A tryptophan on one of the target's helices is the landmark of this site, which also takes in neighboring helices, strands and loops. The target is a GNAT-family acetyltransferase from Roseateles toxinivorans, and the binder is a 112-residue nanobody. All structures and binding outcomes here are computed predictions, not assay measurements.

Target sequence: MQIRRASASDLPPFVALQLAGWRLAYRDLLPASLLGPQLEQEKKAFWALRFAQQTENQLLAVVSEGGKCLGLVCAFRAAPVDGGCYIEHIYVAPEAHRRGLGRELMSYAVR

Starting nanobody: EVQLVESGGGLVQAGGSLRLSCVASGIFYSLPYMAWYRQPPGNERDWVATIMGGTPNYADSVKGRFTVSRDNAKNTLYLQMNSLEPEDTATYYCWDLNRNIWGQGTLVTVSS

Folding the sequences together gives this model.
């Protein structure tokens, strides 16, 4: 298991991971059309912005195993609006749940 | 820790209108993926509307009658419900899809 700051090359595999997870988890809660290309387009745009806007106070980190992305955290250590620390997003793939990866990502983000 | 609180429910006659609010509080930066669900008495929760990155989507049963919107400055999600029918009677829930957090719900009763 390895946790590090994300780079641009982490964007495509992470988006694919999150899309697959959402499509599985929400298939019985959302109509199939909302889990299709529209969701993919929204996720790509959302994360592309976050990856492009990384700063000293905005952190993206990934957790990987054997070169495979298993999760990501997006945090603000000093948010522009109030200087506070926030976890904006945290995602761990379902197959990697119950291994404490979410807790490890949170700990990394708030160091 | 994000907390969602719905309000604006109540008793209304068929053909009437209500506006529901979902206020987000706590520590967060953004709420880009939000939804409205409803649970009719004795039934399972049904999807009503979603707003994803500013794009609204609606269940067929509410299209043209309901409008979802968001005020980011107030961290509030709205559901404008017009031309209400008795079949719209339900507890309405706000849902943050990214965090998988639900509000407590607000009851809407539409009388004939």
């Amino acid at each position: 298991m390895q946790i590090r700051r994300a780079s641009a090359s982490d964007l495509p595999p992470f988006v694919a991971l999150q899309l697959a997870g959402w499509r599985l988890a929400y298939r019985d809660l959302l109509p199939a059309s909302l889990l299709g290309p529209q969701l993919e387009q929204e996720k790509k745009a959302f994360w592309a912005l976050r990856f492009a806007q990384q700063t000293e106070n905005q952190l993206l980190a990934v957790v990987s195993e054997g070169g495979k992305c298993l999760g990501l955290v997006c945090a603000f250590r000093a948010a522009p609006v109030d200087g506070g620390c926030y976890i904006e997003h945290i995602y761990v793939a379902p197959e990697a749940h119950r291994r404490g990866l979410g807790r490890e990502l949170m700990s990394y983000a708030v160091r | 820790e994000v907390q969602l609180v719905e309000s604006g429910g109540g008793l209304v006659q068929a053909g009437g209108s209500l506006r529901l609010s979902c206020v987000a509080s706590g520590i967060f930066y953004s709420l880009p993926y939000m939804a409205w669900y409803r649970q009719p008495p004795g039934n399972e929760r049904d999807w009503v509307a979603t707003i994803m990155g500013g794009t609204p989507n609606y269940a067929d049963s509410v299209k043209g009658r309901f409008t979802v919107s968001r005020d980011n400055a107030k961290n509030t999600l709205y559901l404008q419900m017009n031309s209400l029918e008795p079949e719209d009677t339900a507890t309405y829930y706000c849902w943050d899809l990214n965090r998988n957090i639900w509000g407590q719900g607000t009851l809407v009763t539409v009388s004939s």

Numbering runs sequentially along each chain, without an antibody scheme. That tryptophan is the target's Trp22, and the binder's Tyr33 and Leu97 start out against it. Changes are always in the binder, and each mutant is compared with the parent sequence, the best design so far.

## Mutant 1

The predicted effect of Y29W+T55Q+N57H+N98T on binding is unfavorable. In CDR1, Trp29 keeps the tyrosine's contact with target Phe76 and trades Glu88 for Pro80 and Tyr86. In CDR2, Gln55 only grazes the target, while His57 stays on target Leu34 and adds a hydrogen bond to Gln38. In CDR3, Thr98 still touches target His89 but loses the asparagine's hydrogen bond to it. The losses may outweigh the gains, though no single change can be blamed.

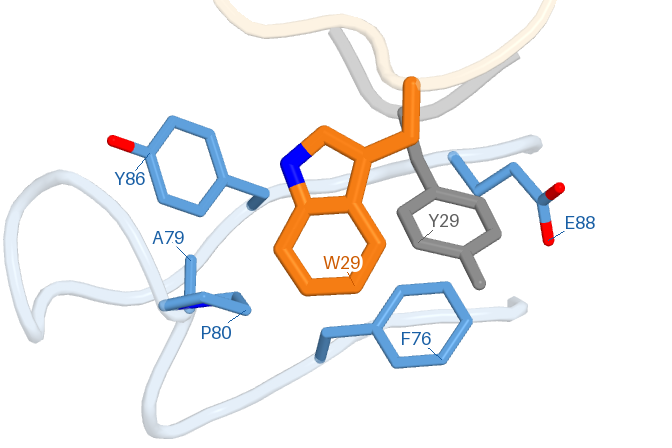
Y29W beside target Phe76, Pro80, Tyr86 and Glu88, with the old side chain gray, the new one orange and target residues blue. The close-ups each come from a single predicted structure, whose polar contacts are dashed; only those that persist from model to model count as bonds in the text.

## Mutant 2

Modelled binding under P32M+L97P is severely impaired, and the mutant has no reliable pose. In the parent sequence, CDR1's Pro32 rests on target Phe46, while CDR3's Leu97 lies against Trp22 and hydrogen-bonds through its backbone to Tyr26. Proline lacks an amide hydrogen and restricts the backbone, so it could disrupt that arrangement.

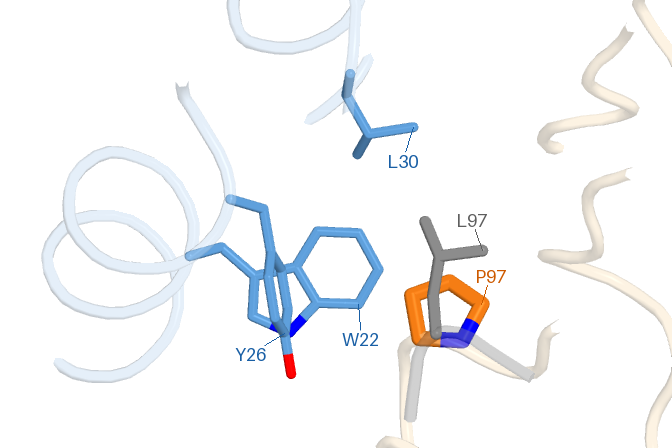
L97P near target Trp22, Tyr26 and Leu30.

## Mutant 3

The N57I+W95L mutant is expected to bind more weakly than the parent sequence. Ile57 keeps the contact with target Leu34. In CDR3, Trp95 covers target Tyr26, Leu29 and Leu30, whereas the smaller leucine just brushes Tyr26. Binder Met52 gains a contact with Trp22, but Tyr29 and Arg99 both lose hold of target Glu88, suggesting that the effects spread beyond the changed positions.

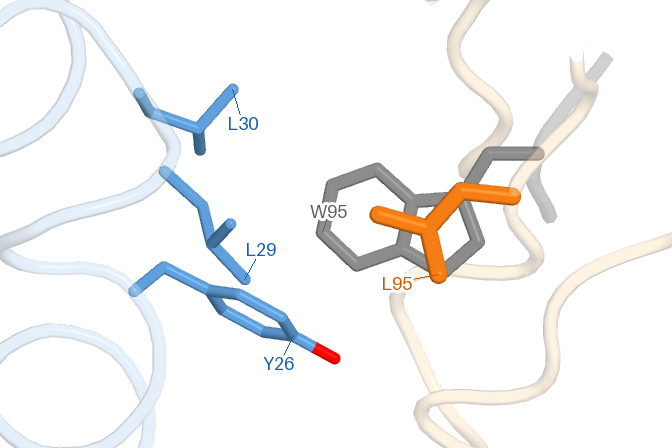
W95L near target Tyr26, Leu29 and Leu30.

## Mutant 4

With I27L+F28T+G53K+W95M in place, the binder is predicted to underperform the parent sequence. Its placement is too uncertain to read new contacts. Binder Ile27 and Phe28 originally skim target Tyr86, and Gly53 skims Glu42. Only Trp95 makes substantial contacts, but the lightly engaged residues could matter for loop shape.

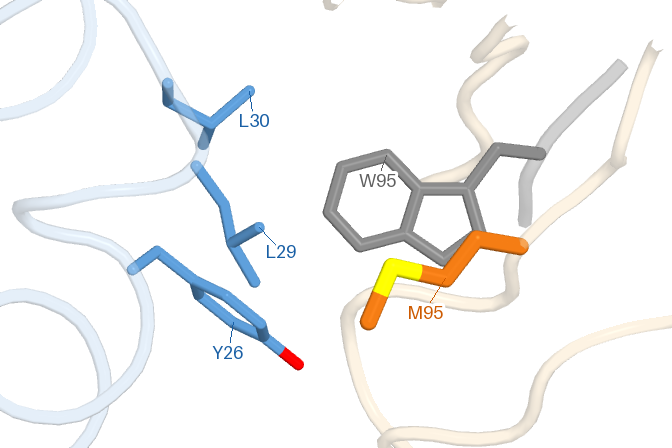
W95M near target Tyr26, Leu29 and Leu30.

## Mutant 5

Predicted affinity for Y33E+W95L+L97A+N100F falls far below that of the parent sequence, and no dependable pose emerges. Binder Asn100 is marginal at the interface, but Tyr33, Trp95 and Leu97 together cover target Trp22, Tyr26 and the adjoining leucines. A charge at 33 and smaller side chains at 95 and 97 probably leave this hydrophobic surface poorly matched.

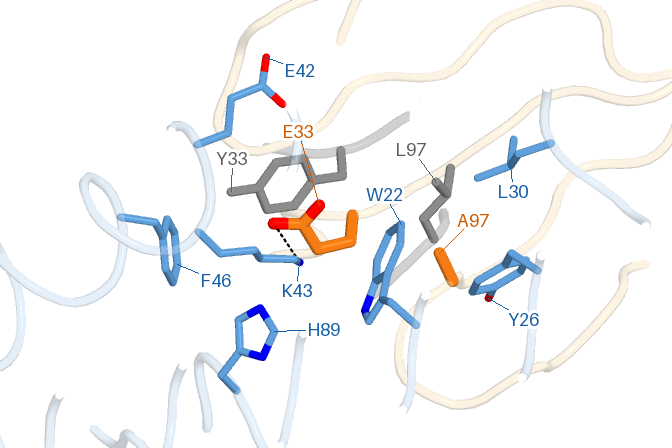
Y33E and L97A near target Trp22, Tyr26, Lys43 and Phe46.

## Mutant 6

Y33F has a favorable computed effect on binding. The binder's tyrosine contacts target Trp22 and Lys43; phenylalanine keeps both and reaches Glu42 and Phe46 as well. Removing the hydroxyl plausibly lets the ring settle among the aromatics and the aliphatic stems of the charged residues. The gain comes even though binder Asn98 loses its hydrogen bond to His89. Y33F enters the parent sequence.

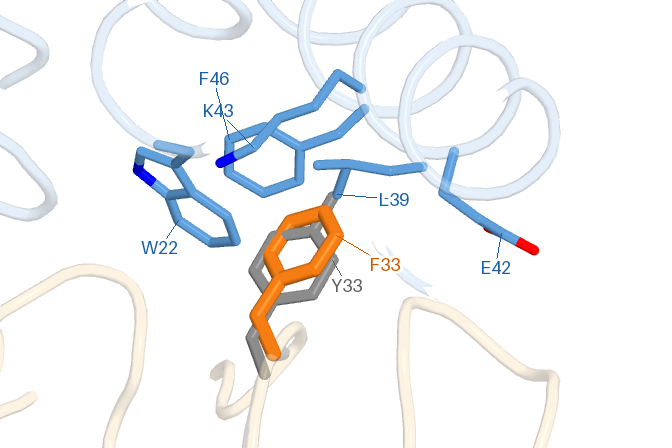
Y33F among target Trp22, Leu39, Glu42, Lys43 and Phe46.

## Mutant 7

Predicted binding improves under Y29F+S30G+P32Y+N98D. Binder Tyr29 has no stable contact in the current parent sequence, while Phe29 lies against target Phe76 and Glu88. Gly30 gives up only glancing contacts, and Tyr32 takes over the proline's place on Phe46. Asp98 leaves Trp22, stays on His89 and turns a hydrogen bond with target Lys43 into a salt bridge. Framework Trp47 also reaches target Leu30. Charge pairing and added packing may both help, but they cannot be separated. All four changes carry forward.

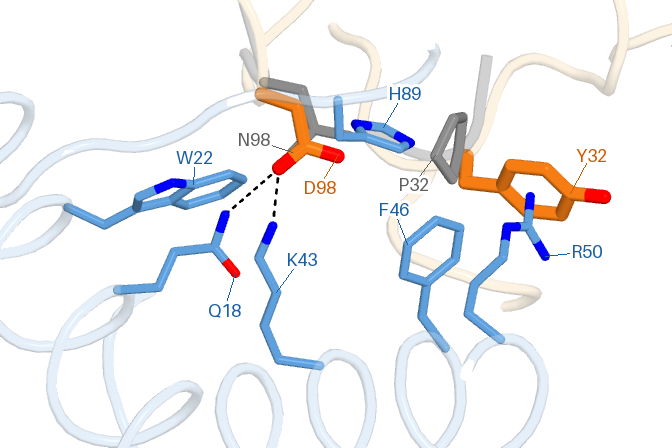
N98D and P32Y near target Trp22, Lys43, Phe46 and His89.

## Mutant 8

F28L will presumably bind about as well as the parent sequence. Leucine preserves this CDR1 position's packing against target Tyr86 and adds a backbone hydrogen bond to it. The contact apparently does not need an aromatic ring, and the extra bond brings no clear benefit. Phe28 stays.

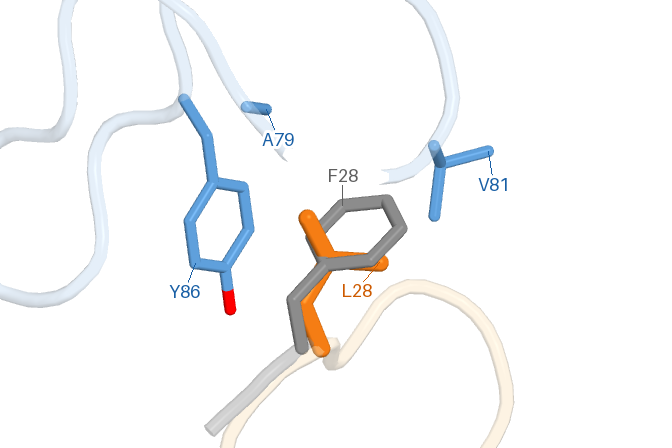
F28L near target Ala79, Val81 and Tyr86.

## Mutant 9

Carrying F33H, the binder falls short of the parent sequence in the prediction. Phe33 touches target Trp22, Leu39, Glu42, Lys43 and Phe46, but histidine retains only Trp22. Binder Trp47 loses Leu30 and Thr55 loses its hydrogen bond to Glu42, which new contacts from Phe28 do not offset. This isolated change suggests that a smaller, more polar ring fills the pocket poorly.

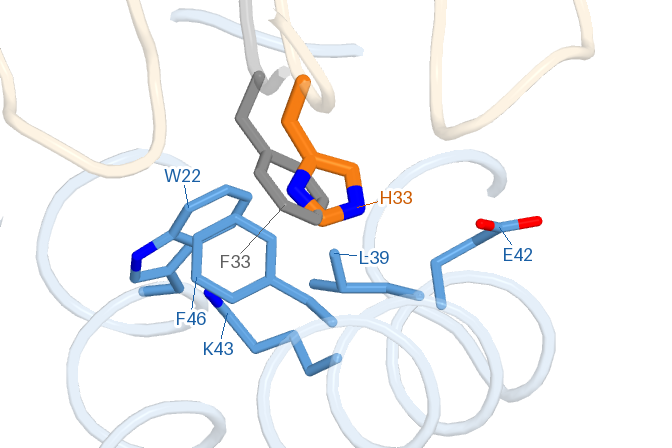
F33H among target Trp22, Leu39, Glu42, Lys43 and Phe46.

## Mutant 10

Expected affinity for F28W+F33K+W95Y+L97V is greatly diminished, and the complex cannot be placed with confidence. All four original residues pack against the target. Lysine at 33 would bring a positive charge into an aromatic pocket beside target Lys43, and the shorter valine at 97 may not span Trp22 and Tyr26. The resized rings at 28 and 95 could also contribute.

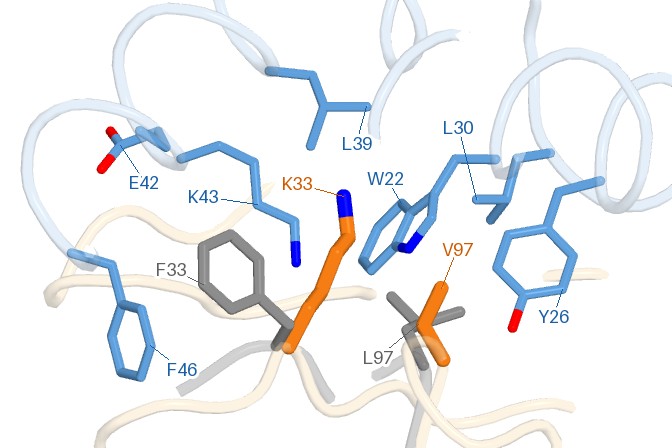
F33K and L97V near target Trp22, Tyr26 and Lys43, with the mutant laid onto the earlier design's pose.

## Mutant 11

The modelled effect of Y32H+L97F is strongly unfavorable. Phe97 keeps the leucine's contacts and extends to target Leu30 and Leu39. However, His32 sits on target His89 instead of Phe46, binder Phe33 also loses Phe46, and Trp47 loses Leu30. The bulkier ring at 97 may displace its neighbors, or histidine may be a poor partner for Phe46. Extra contacts at one position do not guarantee a better interface.

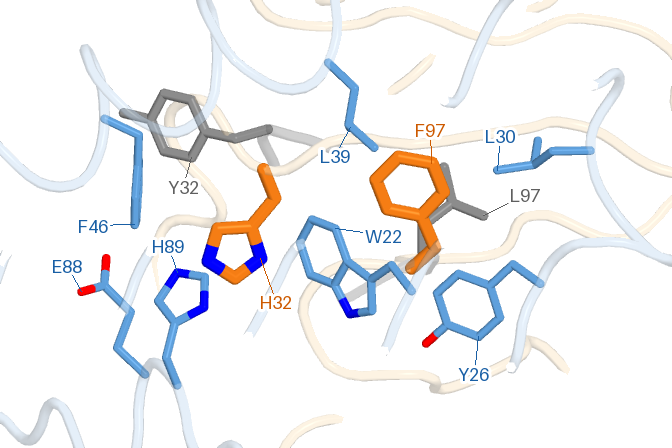
L97F and Y32H near target Trp22, Tyr26, Phe46 and His89.

## Mutant 12

Binding under F33P+N57T is predicted to be much weaker. Thr57 still meets target Leu34, but Pro33 keeps only Trp22 from the phenylalanine's pocket. The binder's CDR1 contacts rearrange, with Phe28 moving from Tyr86 to Phe76 and Glu88, and Thr55 loses its bond to Glu42. An underfilled pocket and a constrained backbone are plausible causes.

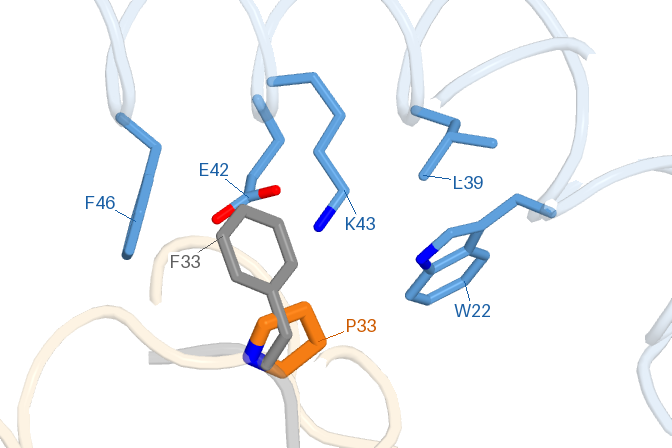
F33P among target Trp22, Leu39, Glu42, Lys43 and Phe46.

## Mutant 13

The Y32N+F33T+L97M+R99H mutant is expected to bind far more weakly than the parent sequence, and it finds no convincing pose. Small polar residues replace both binder rings that lie on target Phe46. The changes also affect Leu97, beside Trp22, and Arg99, which hydrogen-bonds to the backbone of Glu88. Too many supports probably go at once.

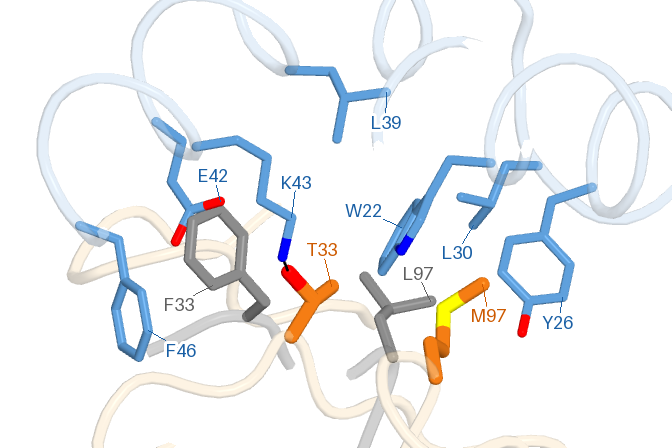
F33T and L97M near target Trp22, Tyr26, Lys43 and Phe46.

## Mutant 14

With P56I+W95L in place, the binder is predicted to outperform the parent sequence. Neither proline nor isoleucine at CDR2 position 56 holds a lasting contact, and Leu95 again gives up the tryptophan's packing and merely grazes target Tyr26. Binder Gly54 gains a backbone hydrogen bond to Glu42, perhaps because removing the proline frees the loop. The contacts do not fully explain the gain. W95L also appears in the weaker mutant 3, so its value may depend on context. Both changes carry forward.

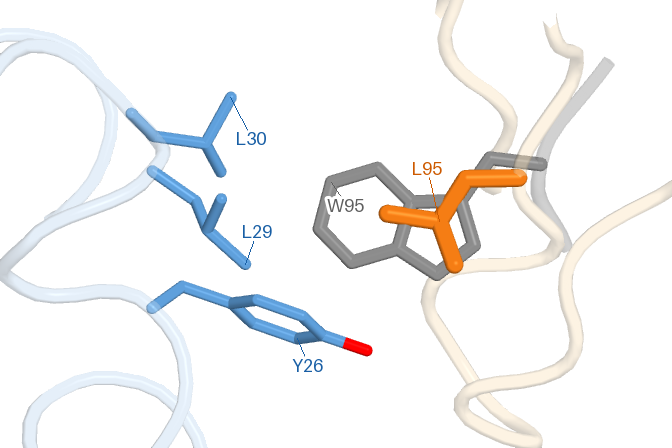
W95L near target Tyr26, Leu29 and Leu30.

## Mutant 15

Computed affinity for F33N+N100D is lower than that of the parent sequence. In CDR3, Asp100 turns a glancing contact with target Tyr26 into packing and a backbone hydrogen bond. Asn33, however, holds only Trp22. Binder Tyr32 shifts from Phe46 to Glu88, Phe28 loses Val81 and Trp47 loses Leu30. The resemblance to F33H points to the missing phenyl ring as the likely cost.

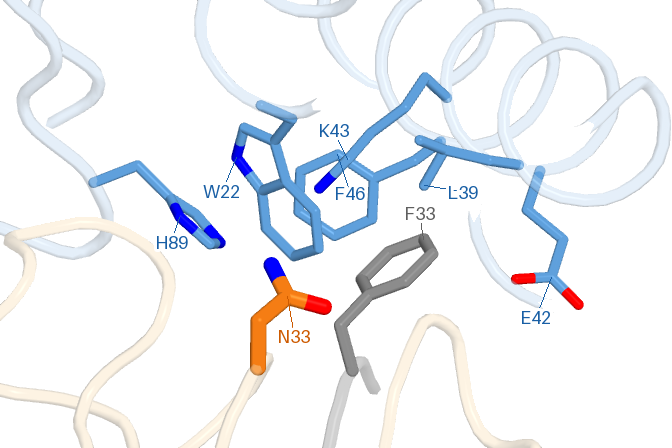
F33N near target Trp22, Glu42, Lys43 and Phe46.

## Mutant 16

F28G+F33L+T55Y+L97N has a large unfavorable effect on predicted binding, leaving no trustworthy pose. Gly28 has no side chain to lay against target Val81 and Tyr86, and Tyr55 adds bulk where threonine meets Gln38 and Glu42. Leu33 and Asn97 offer Trp22 less hydrophobic surface. Any of these could contribute.

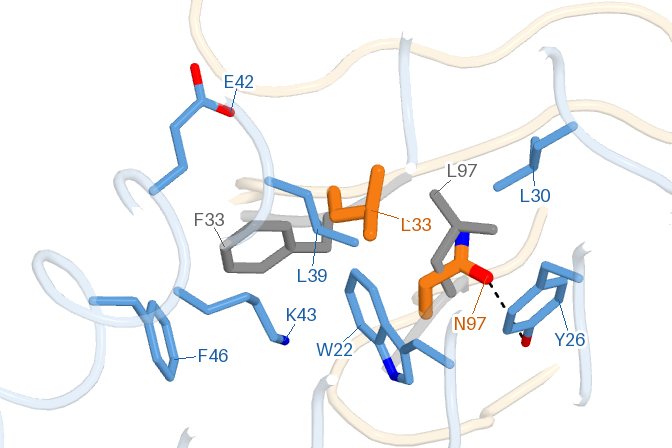
F33L and L97N near target Trp22, Tyr26, Lys43 and Phe46.

## Mutant 17

Modelled binding under T55G is essentially preserved. The binder's threonine packs against target Gln38 and hydrogen-bonds to Glu42, while glycine hardly reaches either. Binder Met52 picks up Gln38, which may compensate, or the threonine's contacts may simply be worth little. Thr55 stays.

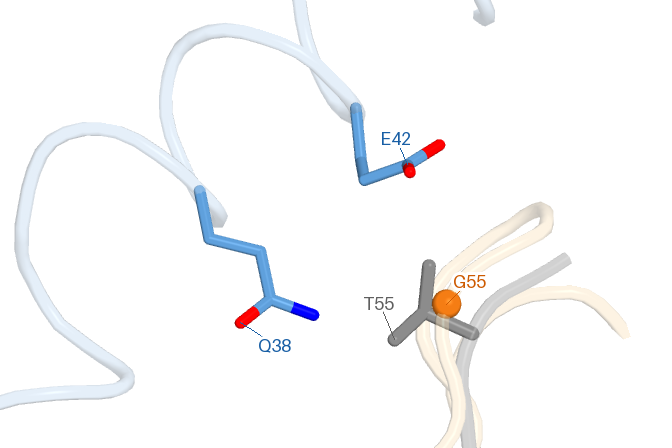
T55G near target Gln38 and Glu42.

## What this target wants

The best design is mutant 14, which carries Y29F+S30G+P32Y+Y33F+P56I+W95L+N98D relative to the start. Its predicted binding is far better than the starting nanobody's, with moderate confidence in the modelled interface.

Final sequence: EVQLVESGGGLVQAGGSLRLSCVASGIFFGLYFMAWYRQPPGNERDWVATIMGGTINYADSVKGRFTVSRDNAKNTLYLQMNSLEPEDTATYYCLDLDRNIWGQGTLVTVSS

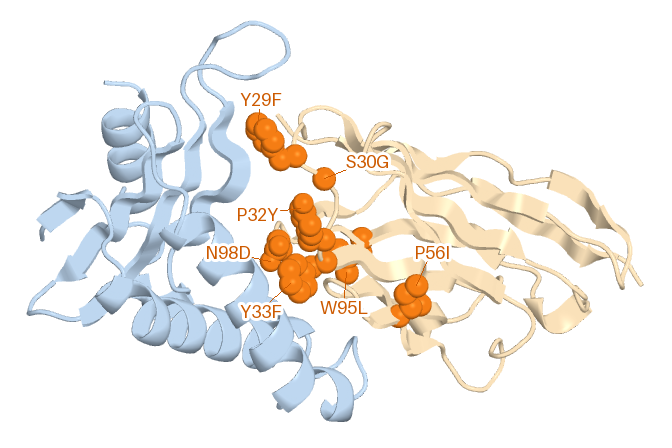
The final complex, with the target pale blue, the binder pale orange and side chains that differ from the start as orange spheres.

The predictions most clearly favor phenylalanine at binder position 33, set among target Trp22, Glu42, Lys43 and Phe46. Tyrosine and histidine each do worse in direct comparisons. They also favor keeping Leu97 against Trp22 and Tyr26: every mutant that replaces it fares far worse, although each carries other changes too.

Around this core, the favored design lays Phe29 on target Phe76, Pro80, Tyr86 and Glu88, and Tyr32 on Phe46. Asp98 pairs with Lys43. These three arrive together, so their individual worth is unknown. Binder Arg99 bonds to the backbone of Glu88, while framework Tyr37, Trp47 and Trp102 cover the target's loop from Leu29 to Pro31.

The edges look more tolerant. Position 28 accepts phenylalanine or leucine, position 55 accepts threonine or glycine, and position 95 can do without tryptophan, at least alongside Ile56. The predictions argue against small, polar or charged residues at 33, against replacing Leu97, and against adding contacts at the expense of the packing around target Trp22 and Phe46.